# Reading a binder interface on an SDR family oxidoreductase, round by round

The target is an SDR family oxidoreductase from *Frischella perrara*; the sequence shown may be one domain of it.

Target sequence: MLFGFKRTRTEYSKGRIVIINSTVNAALLGFTKAASKYLGNHGICLNVVNPWITESESWQNIATNFAKSLNTTPELLNDNFKKMNPLNRFTDVDDIGQTIAFLLSENANYINGASINLDGGASIGY

Starting binder: KKNSKLVIVNFDLFDPDGRRPLFIVFAVDPDNNKIGPAKAPLSVDDTPKEANKAMAELIKEVFKDGGDITFDANDLR

Co-folded model of the target and the binder:
Amino acid sequence: MLFGFKRTRTEYSKGRIVIINSTVNAALLGFTKAASKYLGNHGICLNVVNPWITESESWQNIATNFAKSLNTTPELLNDNFKKMNPLNRFTDVDDIGQTIAFLLSENANYINGASINLDGGASIGY
Amino acid sequence: KKNSKLVIVNFDLFDPDGRRPLFIVFAVDPDNNKIGPAKAPLSVDDTPKEANKAMAELIKEVFKDGGDITFDANDLR
């Protein structure tokens, strides 16, 4: 269940959930491009940041429940997820914050309609 | 500054109980005052059209309130 961090209970019980979330992410990309054009004409730059699994209390709760359903420990579960990441770690809230601060700053005045995977290279696609 | 800036953070949170991804929006107005954050979870049953509608409503909420906030990375927890 490698897509489990995106899904309810488990991937095995809800294949439809996997398809829906992937479709939502693709639609968000299209929305971002269309919306950035419209909003740009109204003086608003729109950009999107897509973090990977983020070190957080929310993830700790998810990992605990997910490990229980898989009959493993949160520690082993997290270690297995980190190995899937080319940088061998989860996203840090500081990684996200620094990226947001840059995109909101004057240094990003010409960036509009971007969708940035902030994932250490973990995603296979765009 | 001419343009407001709007950044959406798309948290793709896994939730065994069927909880949906979380959008968090950060914005600044042309005077570099911060607006937001605002949050809109999506249902696991949401279609692409419903997801785009939720995103549009979140953007409208951010600019409707017009509030001033201080950015803090801890708001992402």

Every structure and every outcome described here is computed, with each predicted complex judged at its binding interface; nothing has been measured.

## The first strand and the loop after it

Round 1 combines L13F, P21L and R77Y. The affinity of this variant for the target is estimated to be close to that of the starting design, which remains the incumbent. L13 sits in the loop after the binder's first strand, lightly touching the target's F5, K6 and I62; F13 settles more firmly against I62. L21 makes no steady contact, as P21 made none, and Y77 only grazes the target's A27. The pose shifts, bringing the binder's I69 and F71 against the target's H42 and Y38. Why these gains bring no predicted advantage is not clear from the contacts.

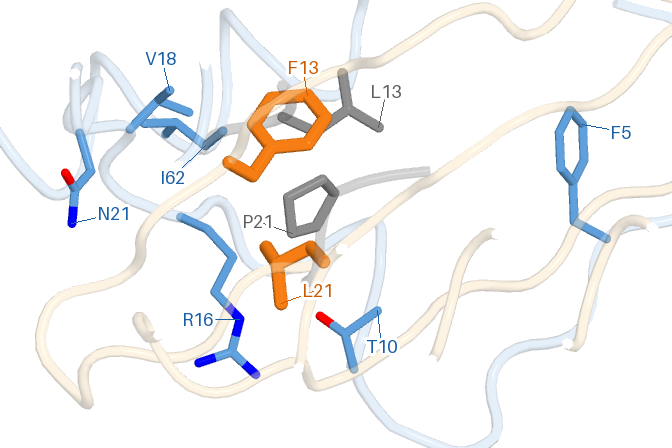
L13F and P21L, with the old side chains in gray, the new ones in orange and target residues including F5, N21 and I62 in blue. These views use one predicted model apiece and draw its polar contacts as dashes; the description keeps to bonds found in a majority of the models.

Round 2 combines I8Q, F11W and P48K. For this variant, predicted affinity relative to the incumbent falls sharply, so the incumbent stays. In the incumbent, I8 lies mid-strand, packing on the target's L46 while its backbone hydrogen-bonds with N47 and V49. F11 covers the target's P51 and I96, and P48, on the helix, meets T23 and A27. The variant has no reliably placed interface, so its new contacts can't be read. One plausible factor is polar Q8 facing nonpolar L46, though three changes came together.

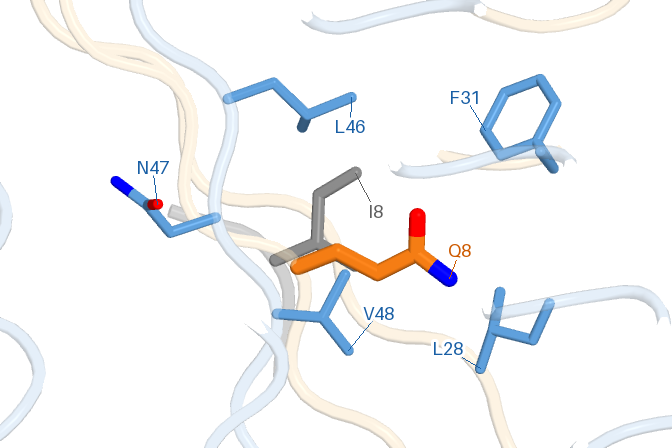
I8Q beside the target's L46, N47 and V48.

Round 3 combines N10E, F14Y and D15S. Computed against the incumbent, this variant comes out negative for binding, and the design is not carried forward. N10 does several jobs in the incumbent: it packs on the target's L28, hydrogen-bonds to N50 and pairs through its backbone with V49. F14 packs on the target's K6 and F66, while D15 makes light contact with R7, R9 and I62. The model gives no dependable placement for the replacements. A likely contributor is the negative charge of E10 arriving next to nonpolar L28.

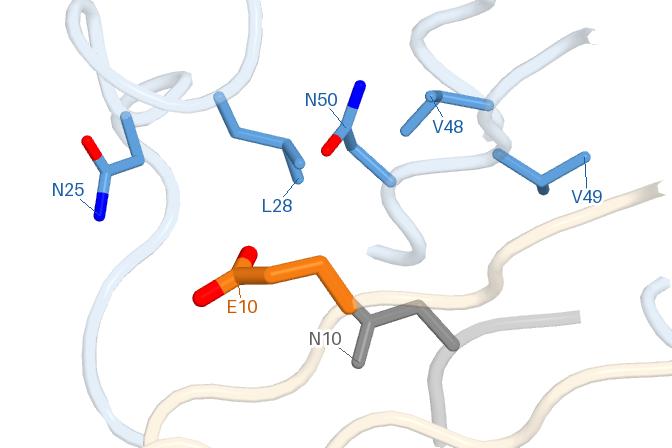
N10E among the target's N25, L28, V49 and N50.

Round 4 combines D15K, V44M and T47W. The short version: likely worse binding, with the incumbent kept. D15 is an acidic residue lightly touching the target's basic R7 and R9. V44, in the loop before the helix, just reaches the target's I20, and T47 has no steady contact. The variant's interface isn't modelled with confidence. Lysine at 15 would put positive charge near two arginines, which may cause repulsion, but M44 and W47 can't be excluded as causes.

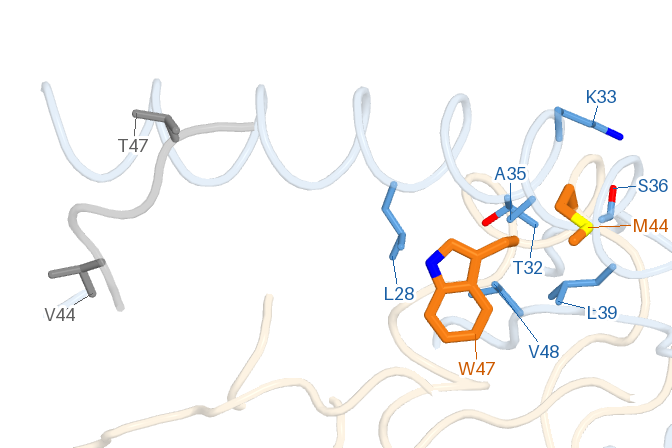
V44M and T47W near the target's L28, A35 and L39, with the variant laid onto the earlier design's pose.

Round 5 combines N10Q, P16R and F71I. In this variant, the predicted interaction with the target is weakened, and the incumbent holds. Here the pose is readable. Q10 keeps its packing on the target's L28 and its backbone pairing with V49, but trades the hydrogen bond to N50 for one to N25. P16 had paired through its backbone with the target's R9 and packed on N65; R16 does neither. I71 gains only slight contact with Y38 and L39. The pose also shifts, and F14 now packs on the target's W59. Positive R16 is probably a poor neighbor for positive R9.

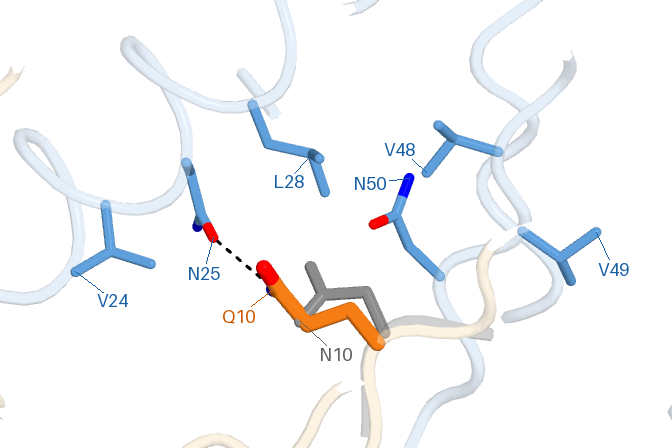
N10Q beside the target's N25, L28, V49 and N50.

Round 6 combines I8K, V9Y and P16Q. This variant's affinity for the target is estimated to be far lower than that of the incumbent, which is retained. I8 again loses its nonpolar side chain, this time to a charged one, opposite the target's L46. V9 packs on the target's P51, I96 and I100, and P16 contacts R9 and N65. No trustworthy interface emerges for the variant. Together with Round 2, this suggests that position 8 suits a nonpolar side chain, although both tests carried other replacements.

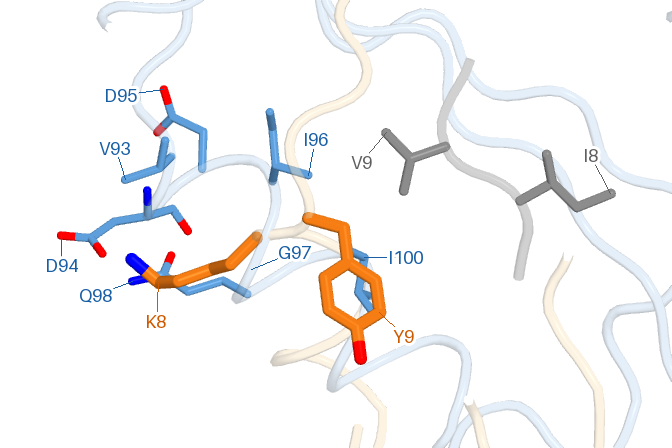
V9Y and I8K near the target's I96 and I100, with the variant laid onto the earlier design's pose.

Round 7 combines V9Y, N10Q and A51V. For this variant, affinity for the target is predicted to drop far below the incumbent's, so nothing changes in the design carried forward. Y9 would replace the compact V9 against the target's P51, I96 and I100. Q10 returns from Round 5, and A51, on the helix, only brushes the target's V24 before the change. The new contacts can't be read with confidence. The larger, more polar tyrosine may fit this nonpolar site poorly; it has now appeared in two strongly unfavorable combinations.

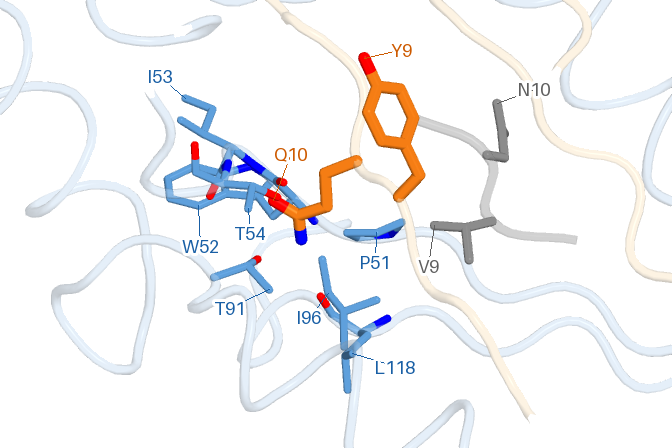
N10Q and V9Y near the target's P51, T54 and I96, with the variant laid onto the earlier design's pose.

## The strand's opening residues, the neighboring loop and the tail

Round 8 combines K5Y, D17N and F63I. Computed against the incumbent, this variant is flat for binding, and the incumbent stays. K5 packs on the target's L104 and N109 and hydrogen-bonds to N109. Y5 keeps that hydrogen bond and the contact with L104, while adding C45 and S105. N17 packs on the target's R7, where D17 had only light contact with T8 and R9. I63 still packs on I44, as F63 did. The main contacts survive, which fits the small predicted effect.

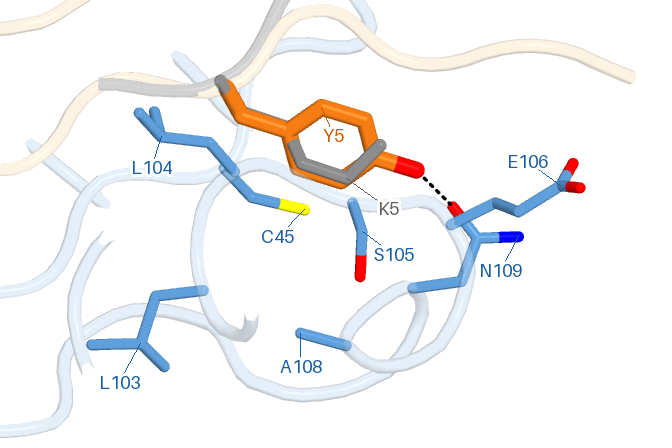
K5Y beside the target's C45, L104, S105 and N109.

Round 9 combines K2P, P16I and R77Y. The short version: likely worse binding, and the incumbent is kept. Neither K2 nor R77 makes a steady contact in the incumbent. P16, in the loop, pairs through its backbone with the target's R9 and packs on N65. The variant's interface can't be placed reliably. R77Y also appeared in Round 1, where the combination changed little, so K2P and P16I draw more suspicion; the contacts don't say which matters.

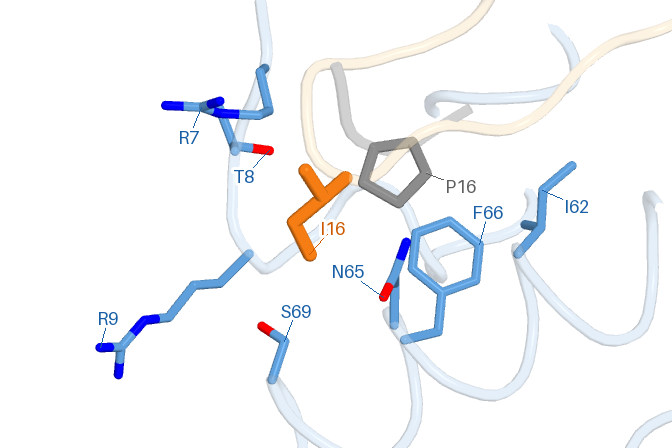
P16I near the target's R9, I62, N65 and F66.

Round 10 combines D12Q, P16E and L76M. In this variant, the interaction with the target is predicted to be preserved, at about the incumbent's level, and the incumbent is not replaced. Q12 touches the target's N25 as lightly as D12 did. E16 loses the contacts with R9 and N65. In the tail, L76 had no steady contact, but M76 packs on the target's F31, A34, A35 and Y38 as the pose shifts. The nonpolar gain at 76 may offset the loss at 16.

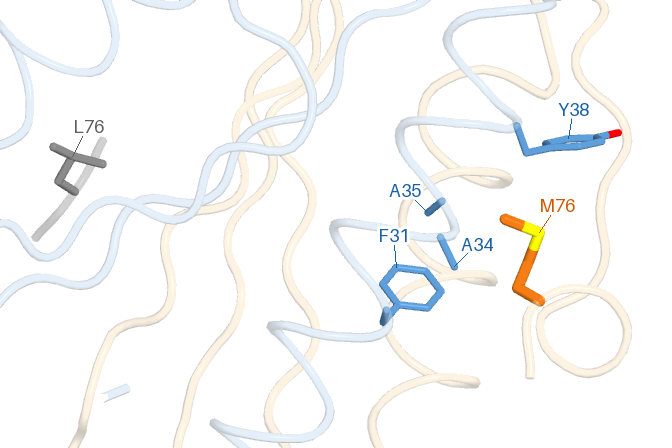
L76M beside the target's F31, A34, A35 and Y38, with the old binder laid onto the new pose.

Round 11 combines S4I, F14Q and D17F. This variant's affinity is estimated to be close to that of the incumbent, which stays in place. I4 retains the backbone pairing with the target's G43 and C45 and the packing on I44. Q14 gives up F14's contacts with K6 and F66, but F17 now packs on the target's F66 and F81. The pose shifts: N3 loses G43 and C45, P16 loses N65, and I8 gains V48. New aromatic contact through F17 may compensate for what Q14 gives up.

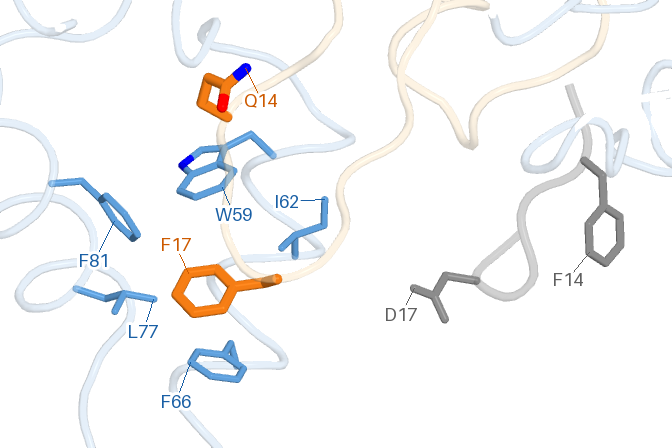
F14Q and D17F near the target's I62, F66 and F81, with the old binder laid onto the new pose.

Round 12 combines K1R, L6F and A51S. For this variant, predicted affinity relative to the incumbent falls, and the incumbent remains. K1 has no steady contact, and A51 only skims the target's V24. L6 is more engaged: it packs on the target's L46 and pairs through its backbone with C45 and N47. The model offers no secure placement of the replacements. The extra bulk of F6 may be hard to fit at this strand position, but the combination doesn't isolate it.

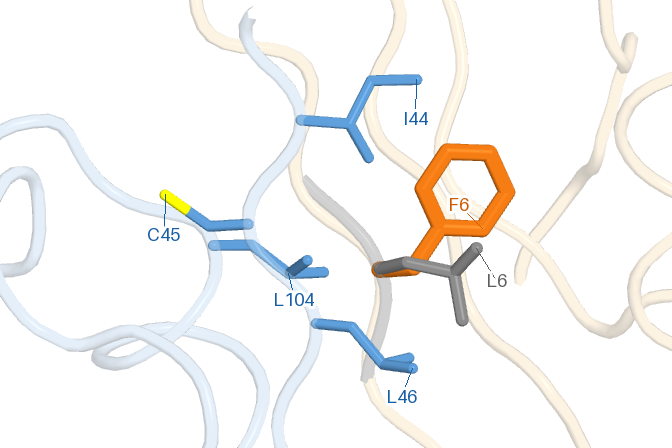
L6F beside the target's I44, C45, L46 and L104.

Round 13 combines V7R, N10G and R19K. Computed against the incumbent, the result is strongly negative for binding, and the incumbent is retained. V7 packs on the target's L103 and L104. N10 contributes the L28 packing and N50 hydrogen bond described earlier, while R19 just touches T8. The variant's interface is not confidently modelled. Charged R7 facing two leucines is a likely problem, and G10 also removes a side chain that was making contacts; their shares can't be separated.

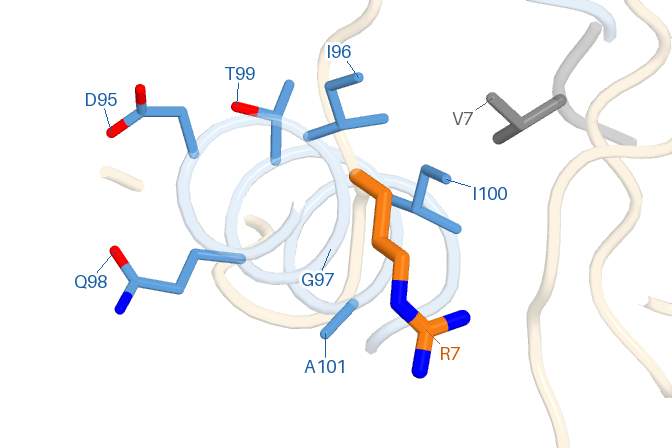
V7R near the target's I96 and I100, with the variant laid onto the earlier design's pose.

## The second strand, the helix and the tail

Round 14 combines P21H, V44A and L76I. The short version: likely much better binding, and this variant becomes the incumbent. H21, on the second strand, hydrogen-bonds to the target's S22 and packs on V24, where P21 had no steady contact. A44 lightly touches S22, T23 and V24 instead of I20. I76 packs on the target's F31, A34 and A35, where L76 made no steady contact. As the pose shifts, D12 gains a hydrogen bond to N25, R19 gains one to the backbone of I20, and P16 packs on F66. The added polar and nonpolar contacts plausibly act together; no single replacement can claim the gain.

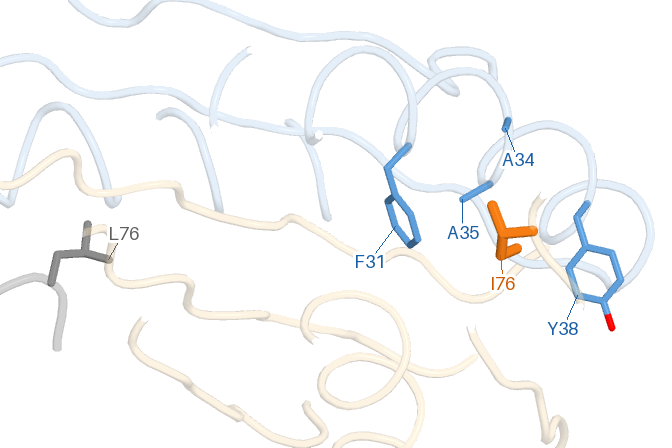
L76I beside the target's F31, A34 and A35, with the old binder laid onto the new pose.

Round 15 combines A56Y, D75F and I76F, all on the new incumbent. In this variant, the predicted interaction with the target is weakened, so the Round 14 design stays. Y56, on the helix, touches the target's F31 no more firmly than A56 did. F75 gains packing on Y38, but F76 keeps only F31 and loses A34 and A35. K5 also picks up S105. The larger F76 may suit the two small alanines less well than I76, though the other replacements could contribute.

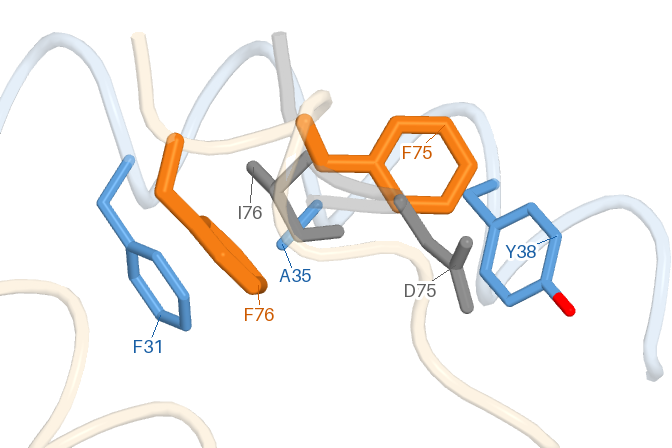
I76F and D75F near the target's F31, A35 and Y38, with the old binder laid onto the new pose.

Round 16 combines N52M, M55L and A73L. This variant's affinity for the target is estimated to be higher than that of the incumbent, and it takes over that role. On the helix, N52 packed only on the target's F31; M52 reaches A27, L28 and F31. L55 keeps F31 but drops M55's contact with L28. L73, like A73, makes no steady contact. Elsewhere K5 gains S105, I8 gains V48 and A51 gains V24, while F23 loses V24 and L28. Nonpolar M52 probably suits this nonpolar patch better than polar N52, but the round doesn't isolate it.

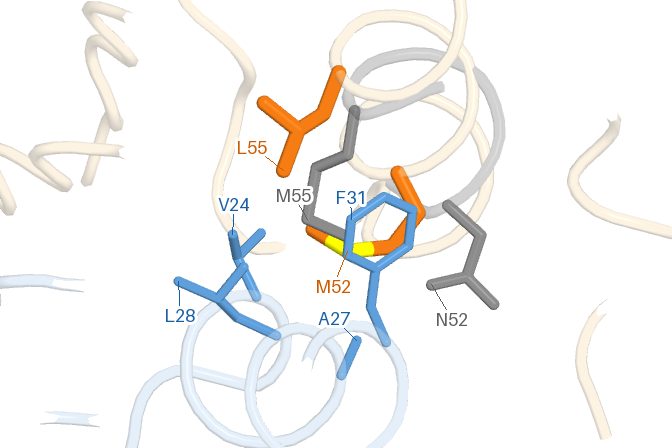
N52M and M55L beside the target's V24, A27, L28 and F31.

Round 17 combines N3T, H21N and I69E. For this variant, affinity relative to the incumbent is predicted to fall, and the Round 16 design is kept. T3 holds the target's G43 but loses C45. N21 still packs on V24, exchanging H21's hydrogen bond to S22 for one to N25. E69 loses the packing that I69 made on the target's H42. F14 gains F66, evidently without making up the difference. The lost contacts at 3 and 69 offer a reasonable explanation, with N21 a possible contributor.

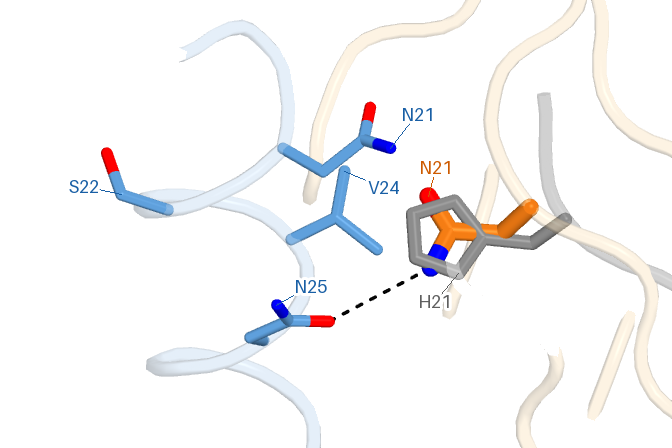
H21N beside the target's S22, V24 and N25.

Round 18 combines K2R, F26R and I59V. Computed against the incumbent, this variant is strongly negative for binding, and the Round 16 design stays. R2 forms a salt bridge with the target's E106, where K2 had only slight contact. V59 still packs on F31, as I59 did. R26, however, loses F26's packing on the target's I100 and only grazes L104. The pose shifts, with K5 losing S105 and its packing on N109, and P16 losing F66. Putting a charged side chain where an aromatic one met I100 is a likely cost.

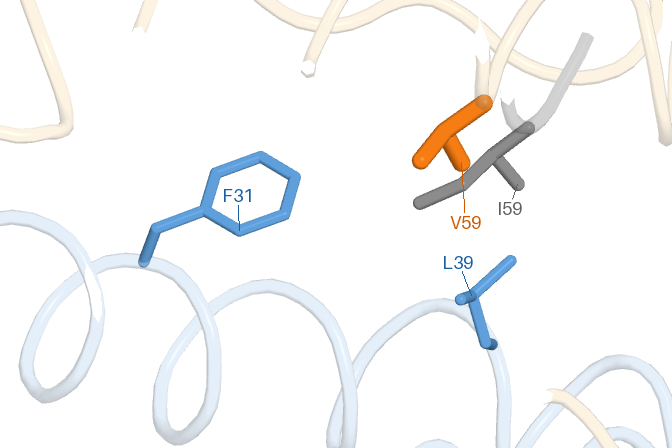
I59V beside the target's F31 and L39.

The overall best is therefore the Round 16 design, predicted to bind far better than the starting binder. It carries P21H, V44A, L76I, N52M, M55L and A73L.

Final binder: KKNSKLVIVNFDLFDPDGRRHLFIVFAVDPDNNKIGPAKAPLSADDTPKEAMKALAELIKEVFKDGGDITFDLNDIR

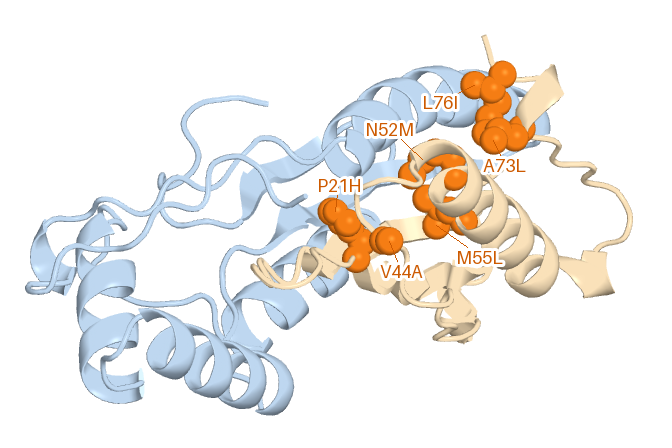
The whole final complex, with the target in pale blue, the binder in pale orange and the side chains that differ from the start as orange spheres.

## What this target wants from a binder

The predictions favor a binder whose first strand pairs with the target's 43–49 stretch. Positions 4, 6, 8 and 10 supply backbone hydrogen bonds there. Positions 7, 8 and 9 also call for compact, nonpolar side chains against L103 and L104, L46 and V48, and P51, I96 and I100, respectively. Charge at 7 or 8, glutamine at 8 and tyrosine at 9 occur only in strongly unfavorable combinations. Position 10 favors asparagine, which in the final design hydrogen-bonds to the target's N25 and N50; glutamate, glutamine and glycine all appear in losing variants.

The helix needs a nonpolar face toward the target's A27, L28 and F31, with M52, L55 and I59 filling that role. In the tail, I76 adds contact with F31 and A35. On the second strand, H21 combines a hydrogen bond to S22 with packing on V24, and F26 covers I100, where arginine looks unfavorable.

Some positions appear more forgiving. Tyrosine can stand in for K5 and isoleucine for F63 in a variant predicted to hold level. P16 is less clear: glutamate appears in a neutral combination, but arginine, glutamine and isoleucine appear in worse ones. Extra contacts alone are not a reliable guide either, since several variants gain them without any predicted benefit. Because every round changed three residues, these preferences remain provisional until single replacements are tested.